# Mutating a minibinder against an adenosylcobalamin biosynthesis protein

A tryptophan on a helix marks this site on the bifunctional adenosylcobalamin biosynthesis protein from Agarivorans. Around it lie nonpolar side chains, loops and charged patches, all faced by a 73-residue minibinder.

Target sequence: MMISLVLGGIRSGKSAWAEQQFKSNSELKPVYIATAKASDEEMSQRIAHHRSLRKASFETHELDYSKEVLSQVVLSYAAKKQPILLECMSTWLGWWLCTNKSVDQQLLDIQQQSATLLASLDELDSDLVIVSNEVGLGLVSDNAMGRRFADELGRLNQALAAKADKVVFVSAGLPLVLKE

Starting binder: SERVIVRYRLRNDEREEIVSVTFDEDALRPLGGDGEAMRERLFFHGYLIVLHYADELDFDYDSVEPVDLEIRR

The predicted pose of the binder on its target:
């Protein structure tokens, strides 16, 4: 099994490239784990075409933050030998930064959740592709929350890259292999 | 039950429109609280969700502007 990290900026083509890594050669339908979900009817309708195309190729699992933990969801699908597309680390991290806790406690939670996820990668029994954003490409504003998010996402991306077998940076729809 | 609706203005060369991100009661329980800190957190998280769907929403990235936050009980 192989762990791949796919990085890129906004509208870089990283999601499309990551999806294309799941060719129809697999006997098991891959799962798309969504860390961001459309939260109202208008947004859902606007993105429905893209969701429809994805459902032809992937089983979809939208993360329910009230009931489940990302690392456990990843391990559960890996135990079934299903290939996994995890998209994306930015919205997952953003959730933890937005809890009704002090900044210090939010950061401790992020560190704990990240460590738990990274540890689960050592136990993985299936192929995993992780999509994340490169923070230096204009993702967030230069304010205190944006700076905290950039710091924590950058730390997470480095830790994920250390665990990954392959790291690809996607720019203008073209992959640049950083690690293999 | 309580929901919070956060709205953003988006535009491209052809049109301008409002999109919303809704935080329902289950999402609000861990995100809850009052005041400006809660509003800042919800605008930030909603912004990340809007950007996640940038390709599907077809908007200029620099056009995303927060509009308002509505608490619906």
């Amino acid at each position: 099994m192989m762990i791949s990290l796919v990085l890129g900026g906004i509208r870089s083509g990283k999601s499309a490239w990551a999806e294309q890594q799941f060719k129809s050669n697999s006997e098991l339908k891959p799962v798309y784990i969504a860390t961001a979900k459309a939260s109202d009817e208008e947004m859902s309708q606007r993105i429905a075409h893209h969701r429809s195309l994805r459902k032809a190729s992937f089983e979809t699992h939208e993360l329910d933050y009230s009931k489940e933990v990302l690392s456990q969801v990843v391990l559960s699908y890996a135990a079934k030998k299903q290939p996994i597309l995890l998209e994306c680390m930015s919205t997952w991290l953003g959730w933890w930064l937005c809890t009704n806790k002090s900044v210090d406690q939010q950061l401790l939670d992020i560190q704990q959740q990240s460590a738990t996820l990274l540890a689960s990668l050592d136990e993985l029994d299936s192929d995993l592709v992780i999509v994340s954003n490169e923070v230096g490409l204009g993702l967030v504003s230069d304010n205190a929350m944006g700076r905290r998010f950039a710091d924590e996402l950058g730390r997470l991306n480095q830790a994920l890259a250390a665990k990954a077998d392959k790291v690809v940076f996607v720019s203008a729809g073209l992959p640049l292999v950083l690690k293999e | 039950s309580e929901r919070v609706i956060v709205r953003y203005r988006l535009r491209n060369d052809e049109r301008e429109e409002i999109v919303s991100v809704t935080f329902d009661e289950d999402a609000l329980r861990p995100l809850g609280g009052d005041g400006e800190a809660m509003r800042e957190r919800l605008f930030f998280h909603g912004y990340l969700i809007v950007l996640h769907y940038a390709d599907e929403l077809d908007f200029d990235y620099d056009s995303v502007e927060p509009v308002d936050l509505e608490i619906r009980r």

All structures and changes in binding described here were computed, not measured. Each variant was compared with the template, the best design up to that point. Mutated positions belong to the binder, and target residues are identified as such.

## Aspartate, lysine and tyrosine in place of Glu17, Arg41 and Phe59

This variant was predicted to bind worse. Asp17 kept the salt bridge to target Arg46 but sat near the like-charged target Glu42. Lys41 lost arginine's hydrogen bonds to target Cys98 and Asn100, bonding to the backbone of target Thr99 instead, while Tyr59 added a bond to target Arg46. No single mutation could be blamed.

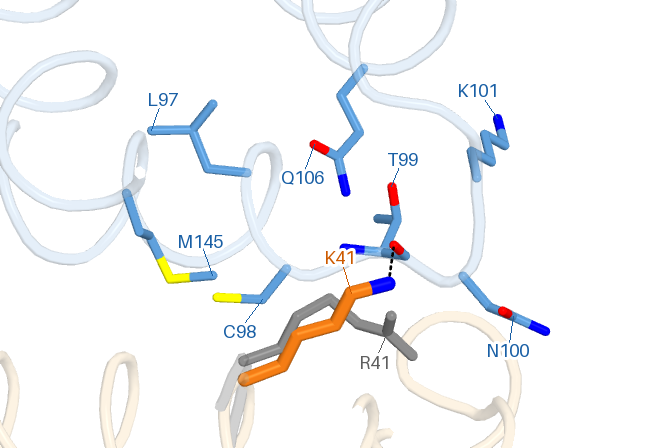
Lysine in place of Arg41 near target Cys98, Thr99 and Asn100, with the old side chain gray, the new one orange and target residues blue. Only one of the repeated predictions is pictured each time, with dashes for its possible hydrogen bonds; some don't hold up in repeat predictions, and the text doesn't count them.

## Glycine in place of Asp58

Predicted affinity increased, and this variant became the template. The loop aspartate had only grazed target Arg11, and glycine made no lasting contact. Nearby, binder Asp55 and Glu56 gained hydrogen bonds to target Arg11 and His50, so a more flexible loop may have let its neighbors settle.

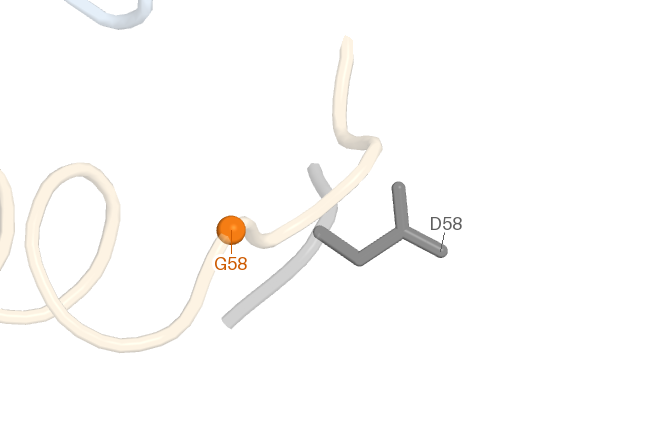
Glycine in place of Asp58, with the old binder laid onto the new pose and no target residue close enough to draw.

## Methionine in place of Tyr53

Predicted binding was sharply reduced. From the second helix, tyrosine had packed against target Ala36, Ala38, Met43 and Ile47 and hydrogen-bonded to the backbone of target Lys37 and Ala38. Methionine, with neither ring nor hydroxyl, merely brushed the surface.

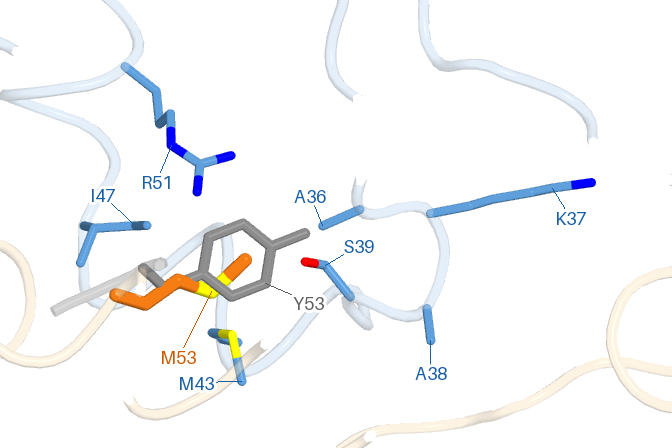
Methionine in place of Tyr53, near target Ala36, Lys37, Ala38, Met43 and Ile47.

## Aspartate in place of Phe44

The calculation strongly disfavored this variant. Phenylalanine, also on the second helix, had covered target Cys98, Val140, Met145, Gly146 and Phe149. Aspartate kept the methionine contact and bonded to target Ser141, probably poor compensation for putting a charge on a nonpolar patch.

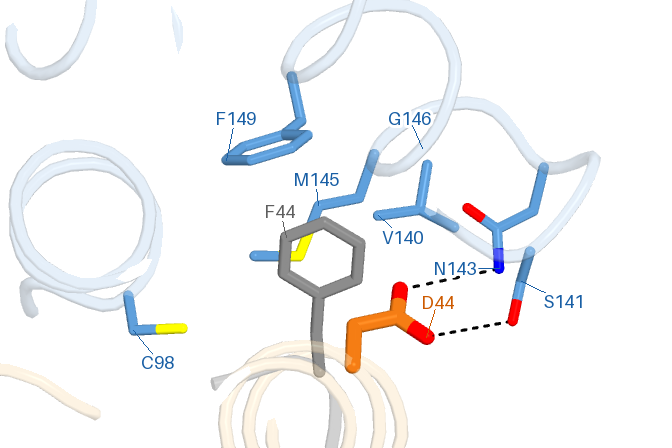
Aspartate in place of Phe44, near target Val140, Ser141, Met145 and Phe149.

## Glutamate in place of Pro30

The variant was predicted to bind better and was carried forward. Like proline, glutamate lay against target Trp95 and made a backbone hydrogen bond with target Asn100. The gains were nearby: binder Ala27 and His45 engaged that tryptophan, and binder Gly32 the asparagine. Removing proline perhaps relaxed the first helix.

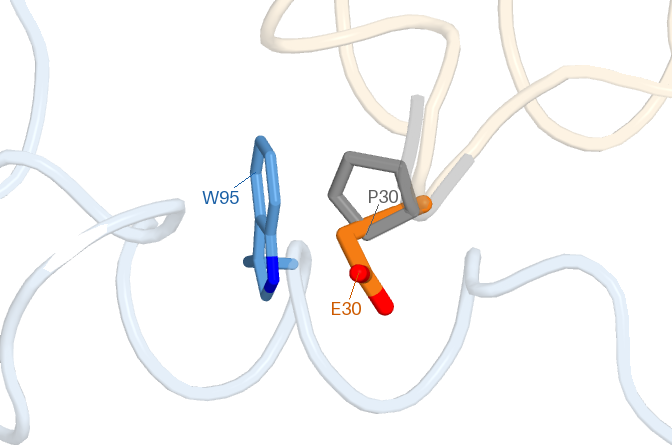
Glutamate in place of Pro30, beside target Trp95.

## Tryptophan in place of Leu57

Predicted binding was essentially unchanged, so the template stayed. At the end of the second helix, leucine's packing against target Ile47 and His50 gave way to tryptophan's against target Arg46, apparently an even trade.

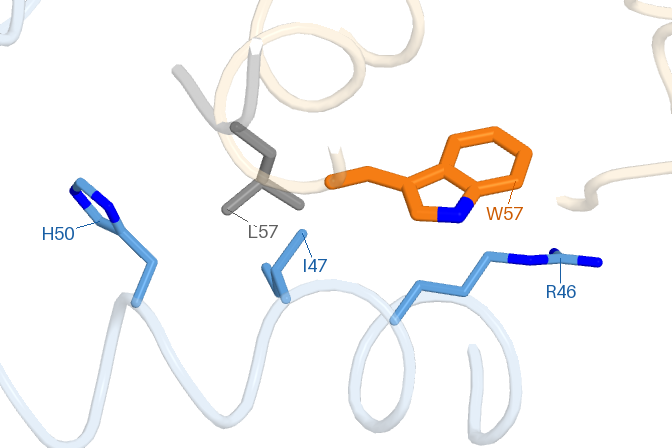
Tryptophan in place of Leu57, near target Arg46, Ile47 and His50.

## Tyrosine, lysine and tryptophan in place of Leu31, Leu51 and Tyr53

Predicted affinity fell steeply. Tyr31 kept leucine's partners, and Lys51 still touched target Ile10 while adding bonds to the backbone of target Gly138 and Leu139. Trp53 retained some packing but lost the hydrogen bond to target Ala38, a plausible cause that this combination could not isolate.

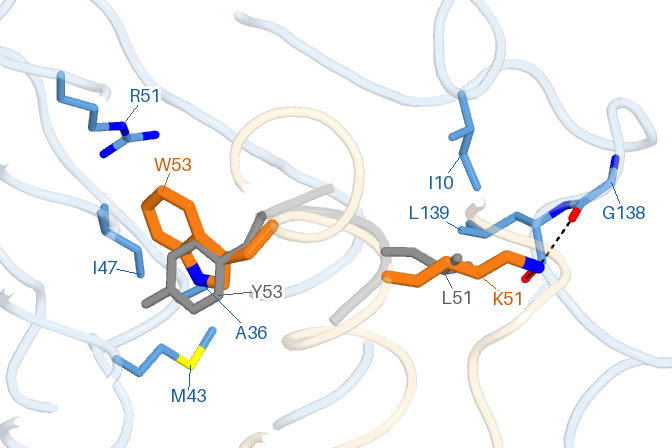
Tryptophan in place of Tyr53 and lysine in place of Leu51, near target Ile10, Met43, Ile47, Gly138 and Leu139.

## Glutamate in place of Arg41

This variant was predicted to bind far worse. Arginine had reached from the second helix to hydrogen-bond with target Asn100 and the backbone of target Cys98. Glutamate still touched the cysteine but made neither bond. Being shorter and unable to donate hydrogen bonds, it seemed ill suited to a backbone carbonyl.

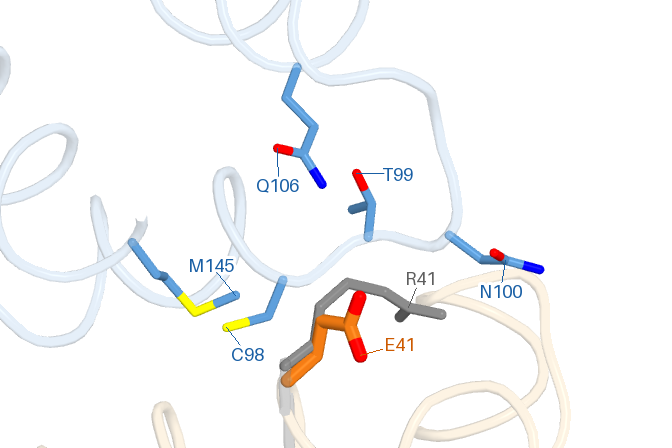
Glutamate in place of Arg41, near target Cys98, Thr99 and Asn100.

## Glycine, alanine and lysine in place of Ser1, Val50 and Tyr61

Predicted binding improved, making this the new template. Positions 1 and 50 had no persistent target contact before or after. Loop position 61 exchanged a backbone bond to target Arg11 for packing against target Gly138 and Leu139. On the first strand, binder Arg3 and Arg7 gained salt bridges to target Glu41 and Glu42, respectively. The credit could not be divided among the mutations.

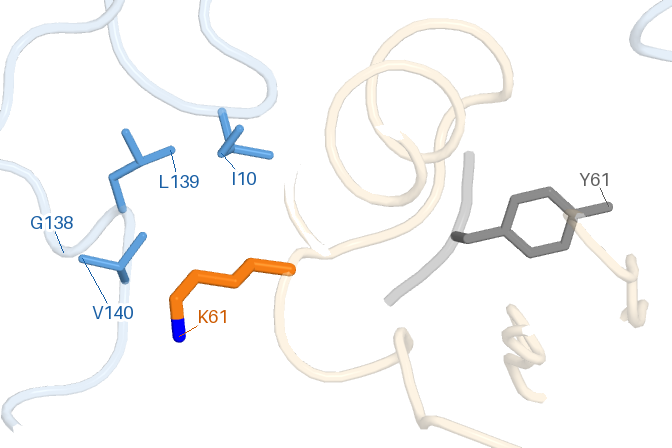
Lysine in place of Tyr61 near target Gly138 and Leu139, with the old binder laid onto the new pose.

## Arginine, histidine and phenylalanine in place of Glu30, Arg41 and Leu48

Predicted affinity decreased greatly. Arg30 added a bond to target Ser66, and Phe48 spread beyond target Phe149 to touch target Thr91, Gly94, Leu139 and Val140. However, His41 lost target Asn100, and binder His45 lost its bond to target Trp95. The larger residues may have displaced useful contacts while making new ones.

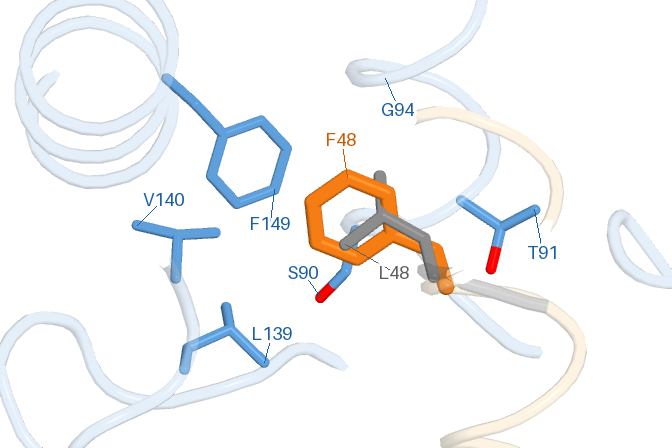
Phenylalanine in place of Leu48, near target Thr91, Gly94, Leu139, Val140 and Phe149.

## Leucine in place of Arg15 and Tyr53, aspartate in place of Glu56

The calculation disfavored this combination. Leu15 removed a positive charge near target Arg46, and Asp56 preserved the salt bridge to target Arg54. Leu53 lost hold of target Ala38 and Ile47, making it the likeliest culprit given the earlier methionine result.

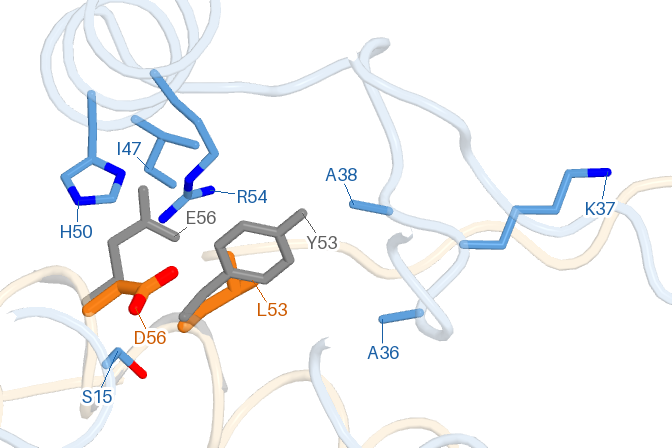
Aspartate in place of Glu56 and leucine in place of Tyr53, near target Ala38, Ile47, His50 and Arg54.

## Glutamate in place of Val19 and Gly58, serine in place of Arg41

A large drop in affinity was predicted. Glu19 gained a hydrogen bond to target Ser44, but Glu58 lost the backbone bond that glycine now made to target Arg11. Ser41 retained only packing against target Cys98. The missing arginine bonds probably contributed, though they were not the only loss.

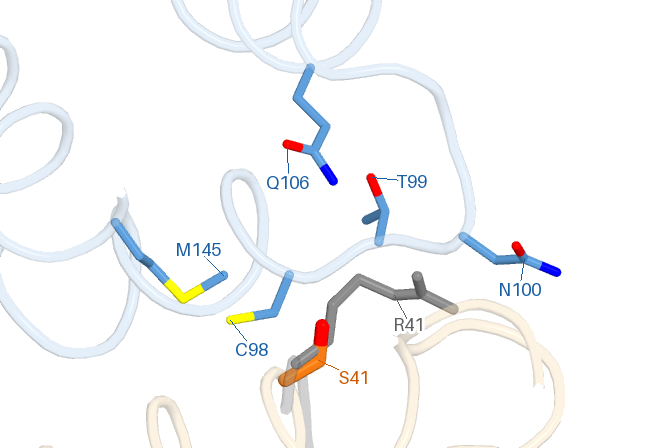
Serine in place of Arg41, near target Cys98 and Asn100.

## Tyrosine in place of Arg3

Predicted affinity stayed about level, and the template was kept. A hydrogen bond replaced the salt bridge to target Glu41, suggesting that a neutral donor could serve as well as a charge here.

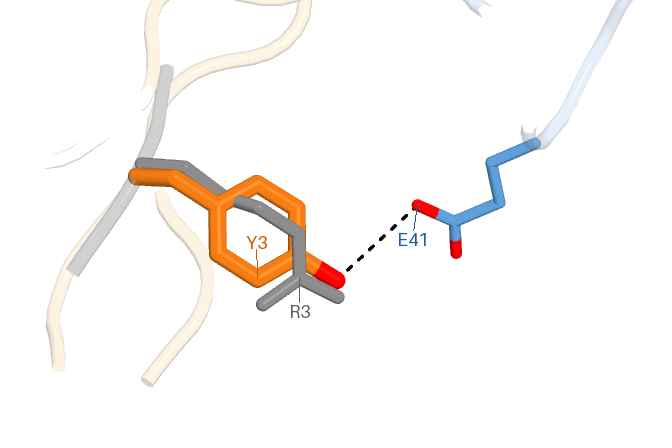
Tyrosine in place of Arg3, beside target Glu41.

## Leucine in place of Ile49

Predicted binding was greatly reduced. Both isomers packed from the second helix against target Ala36, so the direct contact did not explain the result. Binder Ile5, Glu17 and Ser20 lost interactions, hinting that the altered branching shifted the strands.

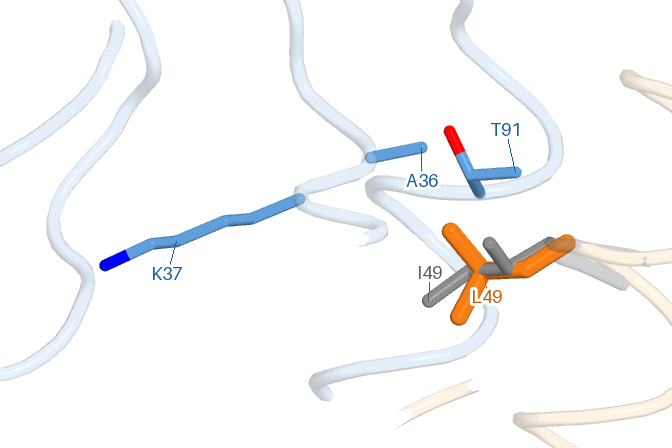
Leucine in place of Ile49, near target Ala36, Lys37 and Thr91.

## Tyrosine in place of Arg7

This variant was predicted to bind worse. The salt bridge to target Glu42 vanished, and tyrosine found no replacement partner. Binder Arg3 and Ile5 also let go, so this arginine may have helped hold the first strand against the acidic loop.

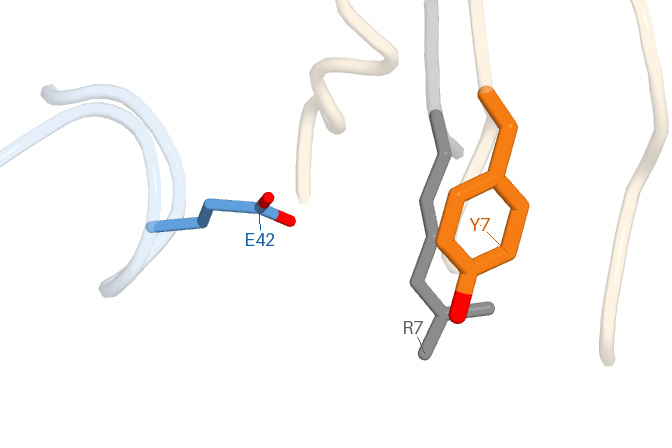
Tyrosine in place of Arg7, near target Glu42.

## Arginine in place of Thr22

Predicted affinity fell. On the second strand, threonine had packed against and hydrogen-bonded to target Ser39. Arginine formed a salt bridge to target Glu41 instead, which apparently did not make up for that close fit.

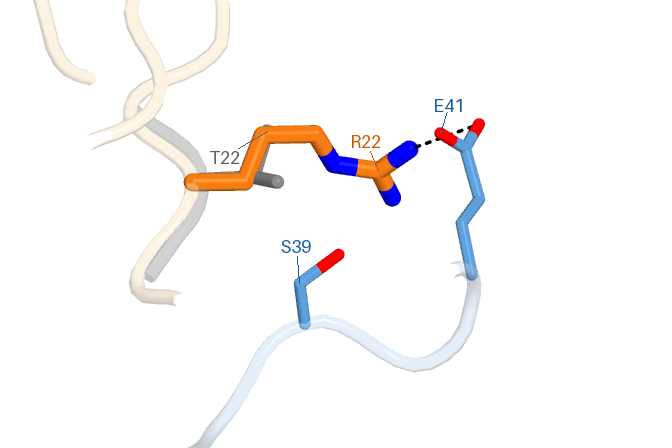
Arginine in place of Thr22, near target Ser39 and Glu41.

## Glutamine in place of Leu57

The mutation was disfavored by the calculation. In this template leucine packed against target Arg46, Ile47 and His50, whereas glutamine only skimmed the arginine. Since tryptophan had been tolerated, the position seemed to need nonpolar surface more than one exact shape.

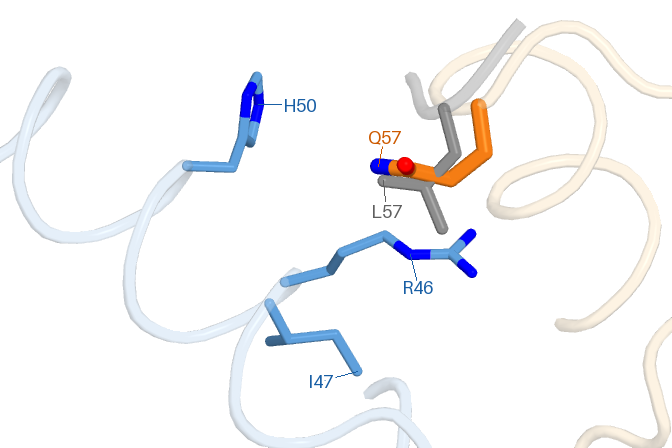
Glutamine in place of Leu57, near target Arg46, Ile47 and His50.

## Tryptophan in place of Glu17

Predicted affinity decreased. Tryptophan packed against target Met43 and Arg46 but could not form glutamate's salt bridge with the arginine. The salt bridges from binder Arg3 and Arg7 also disappeared, so bulk on the second strand may have disturbed the sheet's approach.

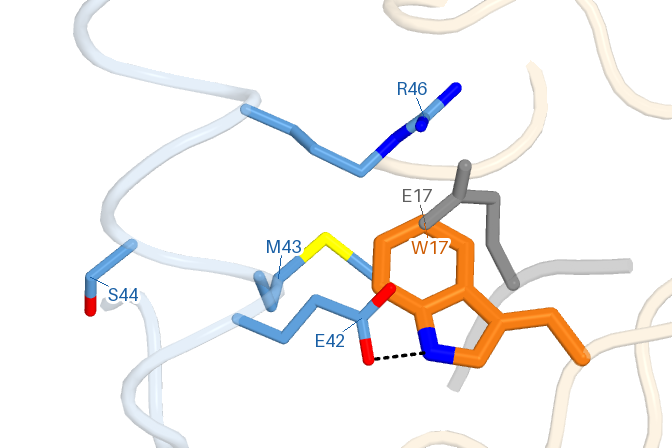
Tryptophan in place of Glu17, near target Glu42, Met43 and Arg46.

## What the predictions favor

The best design carried glycine in place of Ser1 and Asp58, glutamate in place of Pro30, alanine in place of Val50 and lysine in place of Tyr61. It was predicted to bind far better than the starting binder, with a confidently modelled interface.

Final binder: GERVIVRYRLRNDEREEIVSVTFDEDALRELGGDGEAMRERLFFHGYLIALHYADELGFDKDSVEPVDLEIRR

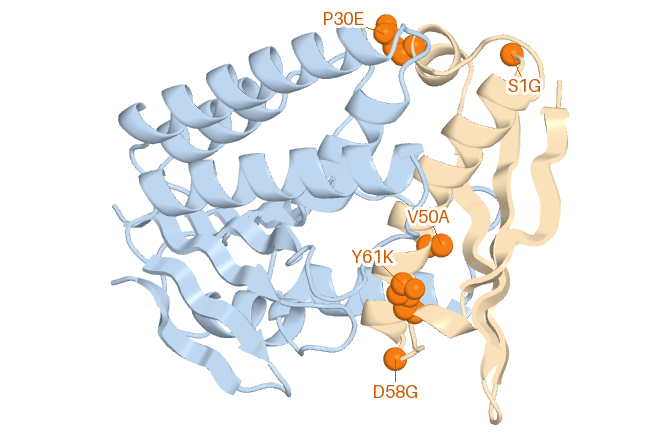
The final complex, with the target pale blue, the binder pale orange and side chains that differ from the start as orange spheres.

The predictions favor an interface carried by the binder's second helix. Phe44 covers the nonpolar patch around target Phe149, Tyr53 offers a ring and hydroxyl near target Ala38, and Arg41 donates hydrogen bonds to target Cys98 and Asn100. Position 49 prefers isoleucine to leucine, and position 57 a sizeable nonpolar side chain.

On the strands, the calculation favors Arg7 opposite target Glu42, Glu17 opposite target Arg46 and compact Thr22 against target Ser39, while position 3 accepts arginine or tyrosine. At the margins, it prefers glycine to aspartate at 58 and glutamate to proline at 30, beside target Trp95. The changes to avoid, by these predictions, are an acid at 41 or 44, loss of the tyrosine at 53, a polar residue such as glutamine at 57, and bulk that costs an existing salt bridge or hydrogen bond without replacing its role.